# Mutating a nanobody against a BrnT family toxin

The target is a bacterial toxin of the BrnT family, or possibly one domain of it: MPYSYIFSWDSNKAIINERKHKVTFEIASQVFKDPNALTIFDDENSVDEERWITLGRVKPKGLLLVIHTYLEYNAEQSLIRIISARKATKRETNDYQGDLR

The starting binder is a nanobody (VHH): QVQLVESGGGLVQAGGSLRLSCAASGSTRRLPLMGWYRQAPGKQRELVAAIAVGGRTNYADSVKGRFTISRGNAKNTVYLQMNSLSVEDTAVYYCAANLRASNRGVLRPEWYDYWGQGTQVTVSS

A model of the two together, with the target as the first chain:
């Protein structure tokens, strides 16, 4: 059985994020389909829960930076709560492209 | 500084099983990518299995169905359950980890910044 993700988010944060960044959380969730996605632990914002940053490419928005949680639900599924999403900066794009070599 | 410590290697008869363990020390940060590589004499170090944050796993074709990588309850602990061992599995097994997880990097030893000292697995016929 293929590995899968279960996505969730706060609906008010999704509305605010779309107004501010022009990115829906539905589209942001697609970064996890990018086989070249880059994921790192967000030490500075991991206070009450572990927070992670995933940088991944999604059509048609391009490269997105998504802040989220992970919770391993079982051997085949993880729960991902999306906290925020935006388009990558030029620096973040360079970082993503450098890791493709 | 992260230090990886392997355990569980040893001598086992063909058809047997072993369970390797690896734990990180010296750092409390979560390591998004951990895995196992092996190196037999005269051969290049090769991926055995890797596990990324979120639970996604990768296996070498030669071990699929026989080996299972999993995360432990303790932070930055991984296990490799090795079943149906054969002489071809004889190697030094290294734990490896990286502060970044990427699908394209999982197969490349140079992607991993941290390595253990290795634990010998010897499978006798």
């Amino acid at each position: 059985m293929p590995y899968s993700y279960i996505f969730s988010w706060d609906s008010n944060k999704a509305i605010i994020n779309e107004r501010k960044h022009k990115v829906t959380f539905e589209i942001a969730s697609q970064v996890f389909k990018d086989p070249n996605a880059l994921t790192i632990f967000d030490d500075e914002n991991s206070v009450d829960e572990e927070r992670w940053i995933t940088l991944g490419r999604v059509k048609p928005k391009g490269l997105l930076l998504v802040i989220h949680t992970y919770l391993e639900y079982n051997a085949e599924q993880s729960l991902i709560r999306i906290i925020s999403a935006r388009k990558a900066t030029k620096r973040e794009t360079n970082d993503y492209q450098g890791d493709l070599r | 500084q992260v230090q990886l410590v392997e355990s569980g290697g040893g001598l086992v008869q063909a058809g047997g099983s072993l369970r390797l363990s690896c734990a990180a020390s010296g750092s409390t940060r979560r390591l998004p990518l951990m895995g196992w590589y092996r190196q037999a004499p005269g051969k290049q170090r090769e991926l055995v299995a890797a596990i990324a944050v979120g639970g996604r796993t990768n296996y070498a074709d030669s071990v699929k169905g026989r080996f299972t990588i999993s995360r432990g309850n303790a932070k930055n602990t991984v296990y490799l359950q090795m079943n149906s061992l054969s002489v071809e599995d004889t190697a030094v097994y290294y734990c490896a980890a990286n502060l970044r997880a990427s699908n394209r990097g999982v197969l490349r030893p140079e992607w991993y910044d941290y390595w253990g000292q290795g634990t010998q697995v010897t499978v006798s016929s």

Residues are numbered sequentially along each chain, not by an antibody scheme. All structures and binding changes here are computed predictions, and none is measured in the lab.

The site consists mostly of strands and loops. The nanobody's first binding loop, CDR1, lies against target Phe41, Glu50 and Trp52, while CDR2 reaches target Tyr3, Tyr70 and Ser78. CDR3 runs along the target from Pro35 to Ile40 and extends to its C-terminal end, around Asp99. The starting binder is the first lead, and each mutant is made from the current lead and compared with it.

## Arg104 to Ser

The binder is altered by changing Arg104, a CDR3 residue resting on target Leu100, to Ser. Its predicted grip tightens, and the mutant becomes the current lead.

Ser104 forms a backbone-to-backbone hydrogen bond with target Pro35 and also bonds to target Asn36. Elsewhere, binder Arg29 comes against target Asp43. A small polar residue probably fits this target loop better than a long charged one.

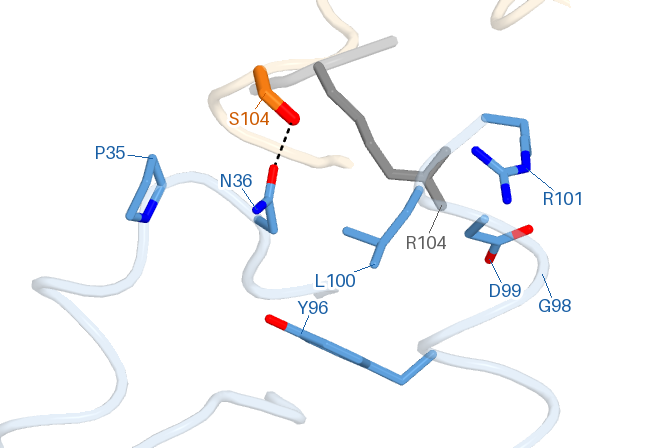
Arg104 to Ser, with the old side chain in gray, the new one in orange and target residues, including Pro35, Asn36 and Leu100, in blue. Throughout, dashed lines are the polar contacts of just the one model drawn; the description keeps to bonds found in a majority of the models.

## Arg30 to Leu and Ser104 to Asp

Binder Arg30, in CDR1, lies against target Phe41 and Trp52 and forms a salt bridge with Glu50, while binder Ser104 bonds to target Pro35 and Asn36. Binding is evaluated for Arg30 to Leu together with Ser104 to Asp, a pair predicted to hurt it badly. Neither is kept.

The mutant cannot be placed reliably on the target, so its contacts are unknown. Losing the salt bridge or putting a negative charge near backbone carbonyls could each be responsible.

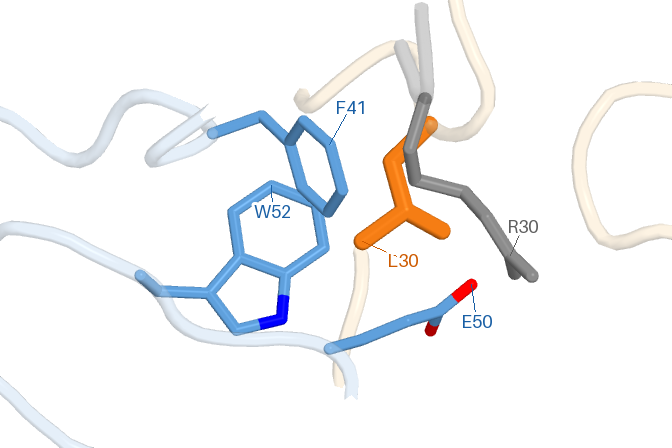
Arg30 to Leu, laid onto the earlier design's pose beside target Phe41, Glu50 and Trp52.

## Arg108 to Thr

In CDR3, Arg108 hydrogen-bonds to the backbone of target Arg101. Arg108 to Thr has essentially no effect on predicted binding, and the lead stands.

Thr108 makes no lasting contact with the target. The lost bond probably contributes little, as is common at a flexible chain end.

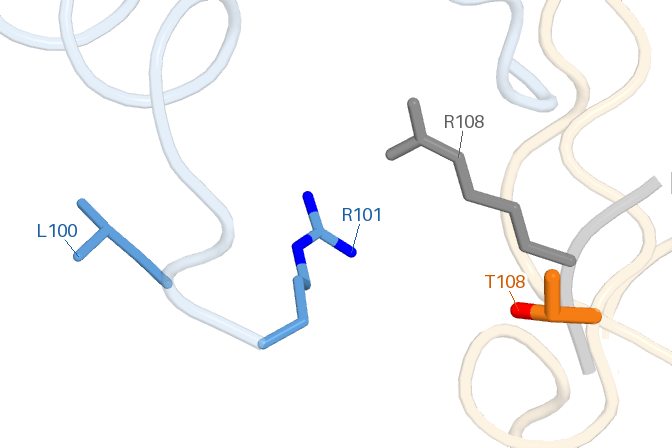
Arg108 to Thr, near target Leu100 and Arg101.

## Pro32 to Ala

Pro32, in CDR1, sits against target Trp52. The Pro32 to Ala mutant is predicted to bind far more strongly and becomes the current lead.

Ala32 only grazes target Thr39 and Trp52, so contacts do not explain the gain. Removing proline's rigid ring may let the loop settle into a better shape.

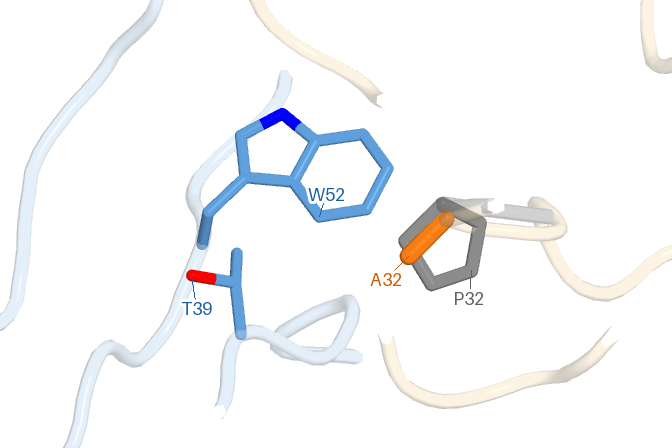
Pro32 to Ala, beside target Thr39 and Trp52.

## Arg100 to Val

Arg100, in CDR3, leans on target Ile40 and forms a salt bridge with target Asp99. Changing it to Val leaves the modelled grip about as it was, and the mutation is not kept.

Val100 nestles against target Leu38 and Ile40, while binder Asn103 loses its backbone bond to target Pro35. Hydrophobic contact may make up for the missing polar interactions.

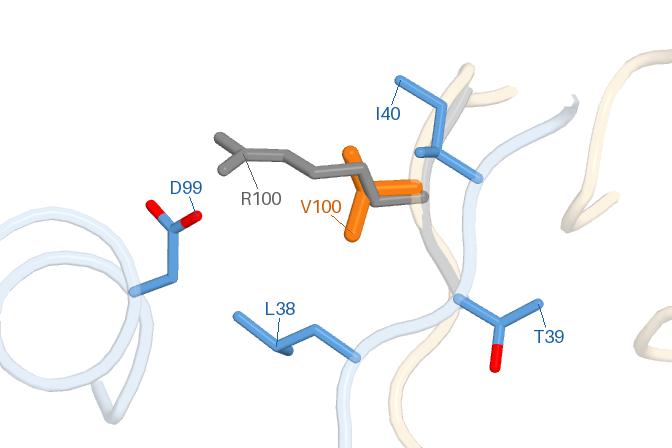
Arg100 to Val, with target Leu38, Thr39, Ile40 and Asp99.

## Asn103 to Gln

Asn103, in CDR3, touches target Pro35 and shares a backbone hydrogen bond with it. Binding is evaluated for Asn103 to Gln, which is predicted to help. This mutant becomes the current lead.

Gln103 keeps the same contacts. Binder Ser104 gains a hydrogen bond to the backbone of target Pro35, while binder Arg71 loses a salt bridge with target Glu72. The benefit may be indirect, through better seating of the neighboring serine.

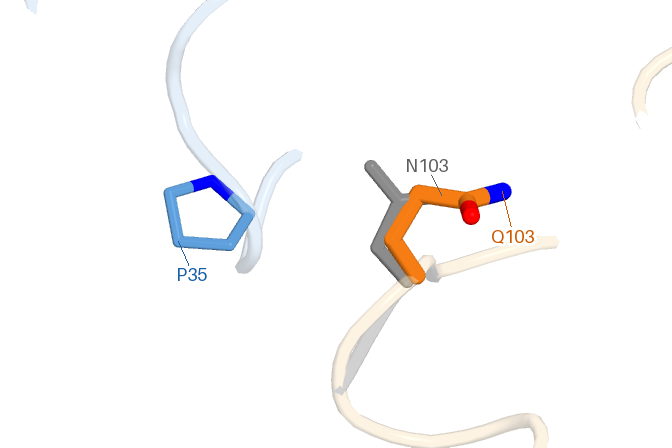
Asn103 to Gln, next to target Pro35.

## Arg29 to Tyr

Arg29, in CDR1, contacts target Ile40 and Asp43, forms a salt bridge with the latter and bonds to the backbone of target Phe41. Arg29 to Tyr sharply weakens predicted binding, so Arg stays.

No dependable bound arrangement emerges. A rigid aromatic ring may be hard to fit where the flexible arginine lies, though there are no contacts to confirm this.

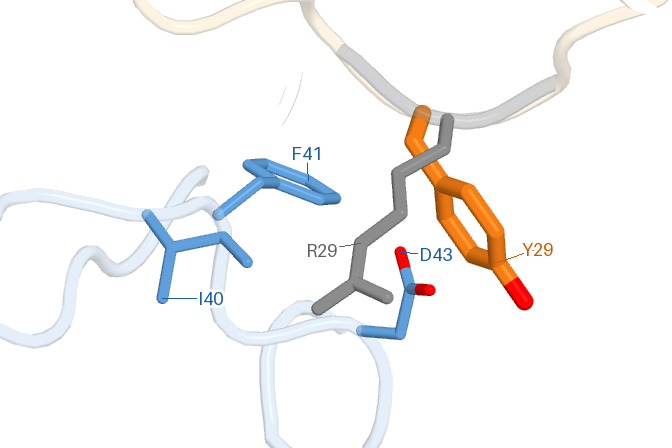
Arg29 to Tyr, laid onto the earlier design's pose near target Ile40, Phe41 and Asp43.

## Ala101 to Phe and Ser102 to Asn

In CDR3, Ala101 pairs backbone to backbone with target Thr39, and Ser102 bonds to the backbone of target Pro35. The mutant with Ala101 to Phe and Ser102 to Asn is expected to bind about as strongly as the lead, and is set aside.

Phe101 keeps the backbone pairing and also rests on target Thr39, which binder Val53 no longer touches. Asn102 bonds to the backbone of target Asn36 and contacts that residue and target Leu38. Gains and losses may cancel, but the mutations cannot be judged separately.

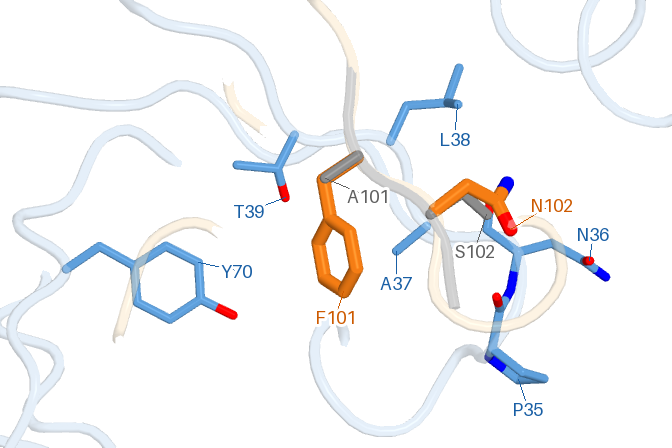
Ala101 to Phe and Ser102 to Asn, with target Pro35 through Thr39 and Tyr70.

## Arg29 to Ser

The binder is altered by changing Arg29, with its contacts to target Ile40, Phe41 and Asp43, to Ser. Its predicted grip stays much the same, and the lead keeps Arg.

Ser29 simply hydrogen-bonds to target Asp43. Positive charge therefore seems dispensable here, which suggests that tyrosine's problem is its bulk or shape.

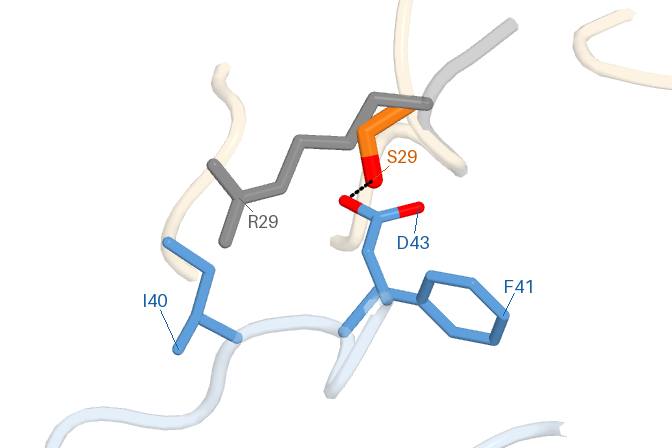
Arg29 to Ser, near target Ile40, Phe41 and Asp43.

## Arg100 to Ser

Binder Arg100 still touches target Ile40 and pairs with target Asp99. Binding is evaluated for Arg100 to Ser, which is predicted to hurt it, so the lead is unchanged.

Ser100 only brushes target Thr39 and Ile40. Valine also lacks the salt bridge yet is tolerated, so the likely problem is that serine offers too little nonpolar surface in exchange.

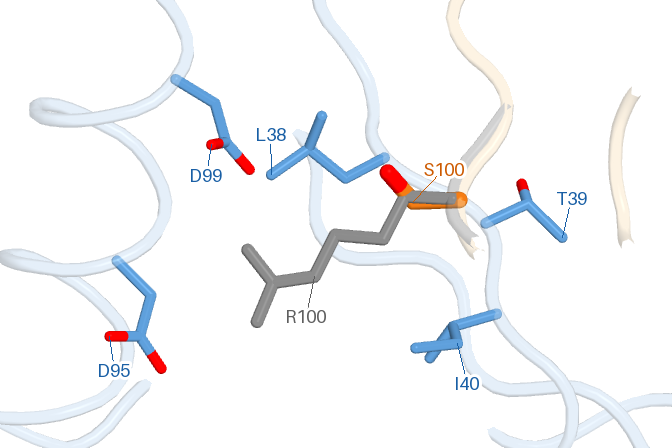
Arg100 to Ser, with target Leu38, Thr39, Ile40, Asp95 and Asp99.

## Arg56 to Trp and Gln103 to Tyr

Arg56, in CDR2, lies on target Tyr3 and hydrogen-bonds to target Tyr5. Binder Gln103 touches target Pro35 and bonds with its backbone. Combining Arg56 to Trp with Gln103 to Tyr greatly weakens computed binding, and neither is kept.

Trp56 still meets target Tyr3 but lacks the bond to Tyr5, while Tyr103 retains the contacts with target Pro35. The lost bond or the added bulk may matter, but the contacts hardly explain so large a drop, and neither mutation can be singled out.

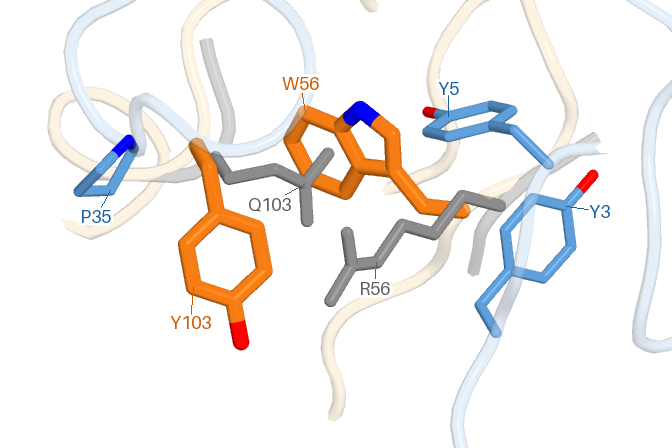
Arg56 to Trp and Gln103 to Tyr, with target Tyr3, Tyr5 and Pro35.

## Arg30 to Asn

Binder Arg30 spans target Phe41, Trp52 and Glu50, its salt-bridge partner. The Arg30 to Asn mutant is predicted to bind far less strongly and is dropped.

Asn30 reaches only target Phe41. Binder Arg29 loses its hold on target Ile40 and Phe41, and binder Val53 leaves target Thr39. New bonds, from binder Arg71 to target Glu72 and from binder Gln103 to target Tyr5 and Ala37, do not compensate. Arginine probably suits this patch because it is long enough to cover the aromatic rings while pairing with the acid.

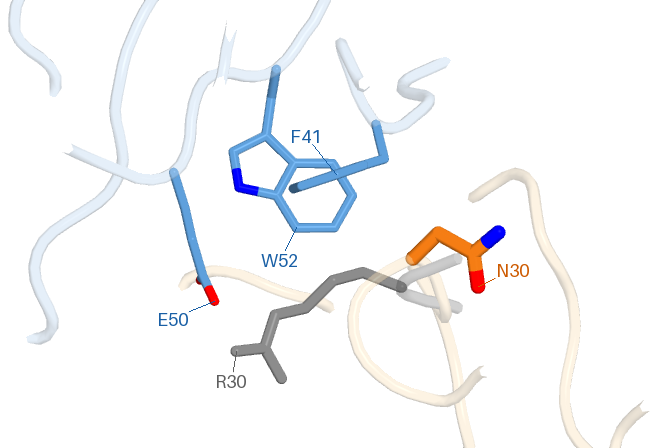
Arg30 to Asn, beside target Phe41, Glu50 and Trp52.

## Ser104 to Gly

Binder Ser104 hydrogen-bonds to target Pro35 and Asn36 and sits against the latter. Changing it to Gly greatly loosens the predicted grip, so Ser stays.

Gly104 retains only the backbone-to-backbone bond with target Pro35. Binder Gln103 shifts its own backbone bond from target Pro35 to Ala37, rests against that alanine and bonds to target Tyr5. The serine hydroxyl probably anchors this stretch, and glycine's flexibility may add to the cost.

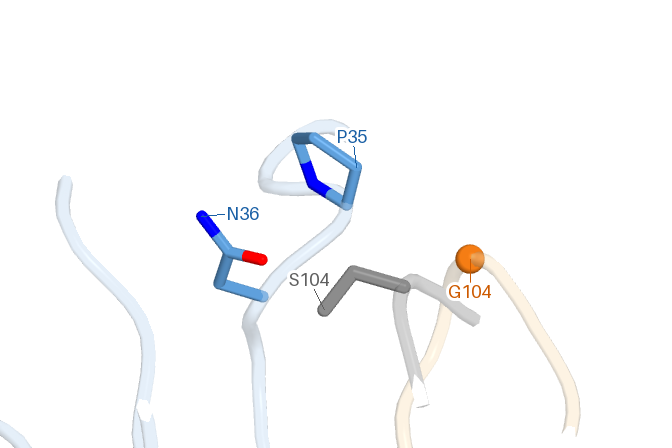
Ser104 to Gly, next to target Pro35 and Asn36.

## Leu99 to Ser

Leu99, in CDR3, makes only glancing contact with target Thr39 and Ile40. Binding is evaluated for Leu99 to Ser, which is predicted neither to help nor to hurt appreciably. The lead keeps Leu.

Ser99 skims the same residues and target Phe41. Binder Val53 loses contact with target Thr39, and binder Ser104 loses its side-chain bond to target Pro35. Position 99 seems to carry little of the interface.

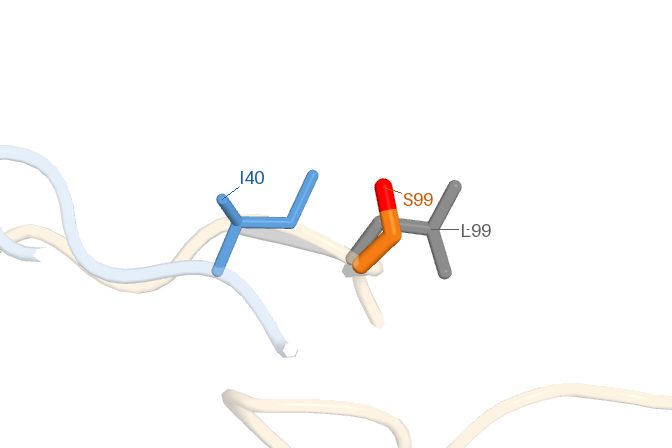
Leu99 to Ser, near target Ile40.

## Asn98 to Ser and Ala101 to Tyr

In CDR3, Asn98 has no persistent target contact, and Ala101 pairs with the backbone of target Thr39. Asn98 to Ser together with Ala101 to Tyr improves predicted binding, and both enter the current lead.

Ser98 likewise makes no lasting contact, while Tyr101 keeps the backbone bond and lies against target Thr39. Binder Arg100 gains contact with target Leu38, and binder Ser102 bonds to the backbone of target Asn36. In exchange, binder Arg29 leaves target Ile40, binder Val53 leaves target Thr39, and binder Gln103 loses its backbone bond to target Pro35.

The ring may help, but Phe101 makes the same contacts in a mutant with no predicted gain, and Ser98 could be reshaping the loop. The credit belongs to the pair.

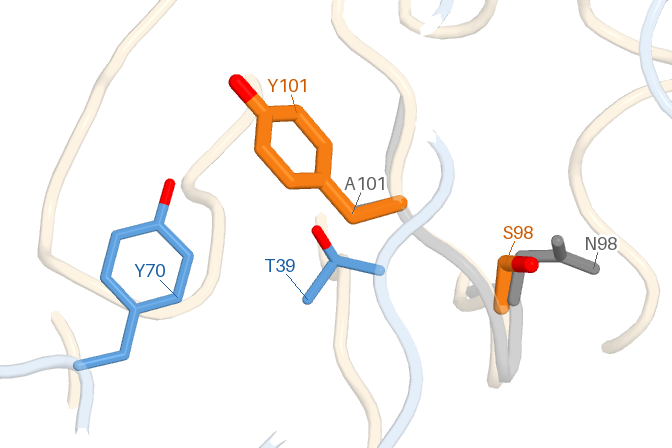
Asn98 to Ser and Ala101 to Tyr, with target Thr39 and Tyr70.

## Gly54 to Arg

Gly54, in CDR2, uses its backbone to hydrogen-bond to target Tyr3 and Ser78. The Gly54 to Arg mutant is expected to bind far less strongly and is not kept.

Arg54 keeps the bond to target Tyr3 but not to Ser78. Also lost are the backbone bond from binder Arg56 to target Tyr3, the contact of binder Arg100 with target Leu38 and the bond from binder Ser102 to target Asn36, although binder Gln103 gains contact with target Pro35. A large side chain probably prevents the close approach that glycine allows.

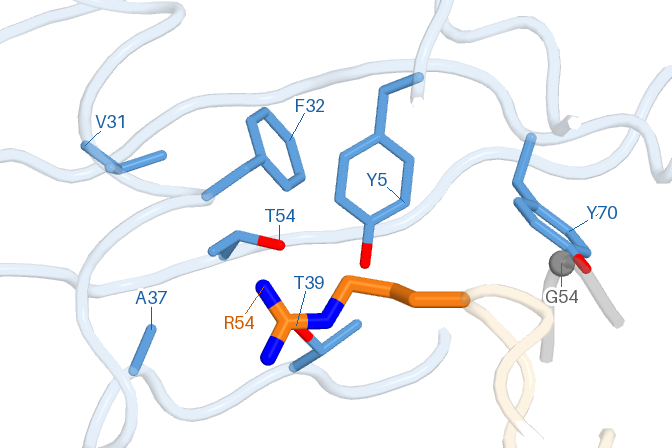
Gly54 to Arg, with target residues including Tyr5, Phe32, Thr39 and Tyr70.

## The final design and what the target wants

The best design carries Pro32 to Ala, Asn98 to Ser, Ala101 to Tyr, Asn103 to Gln and Arg104 to Ser: QVQLVESGGGLVQAGGSLRLSCAASGSTRRLALMGWYRQAPGKQRELVAAIAVGGRTNYADSVKGRFTISRGNAKNTVYLQMNSLSVEDTAVYYCAASLRYSQSGVLRPEWYDYWGQGTQVTVSS

It is predicted to bind far better than the starting nanobody, and its interface is modelled with confidence.

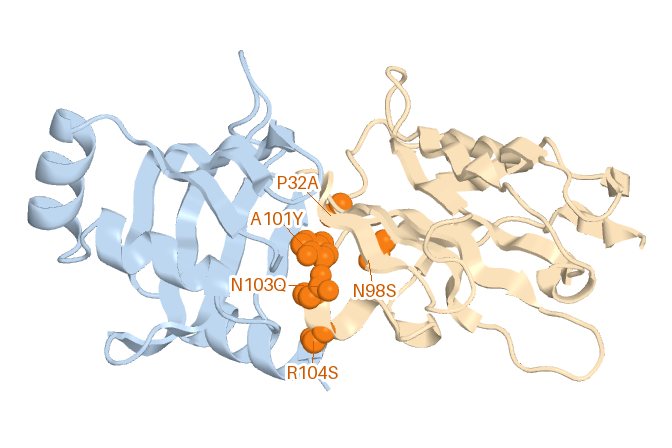
The whole final complex, with the target in pale blue, the binder in pale orange and the side chains that differ from the start as orange spheres.

In CDR1, the predictions favor a long, positive Arg30 against target Phe41, Glu50 and Trp52, and Ala over Pro at position 32. Position 29 accepts Arg or Ser facing target Asp43, but not Tyr. In CDR2, they favor keeping Gly54 close to target Tyr3 and Ser78, with binder Val53 and Arg56 resting on nearby target aromatics.

In CDR3, the favored design pairs the backbone of Tyr101 with target Thr39, with Tyr101 supported only in combination with Ser98. The small polar Ser102 and Ser104 bond to the target loop around Pro35 and Asn36, and Gln is preferred to Asn between them. Binder position 100 appears to need enough hydrocarbon to cover target Leu38 and Ile40, as Arg or Val provides, whereas binder positions 99 and 108 tolerate smaller residues.

The predictions argue against shortening binder Arg30, enlarging Gly54, reducing Arg100 to Ser, removing the side chain of Ser104, or combining Trp56 with Tyr103.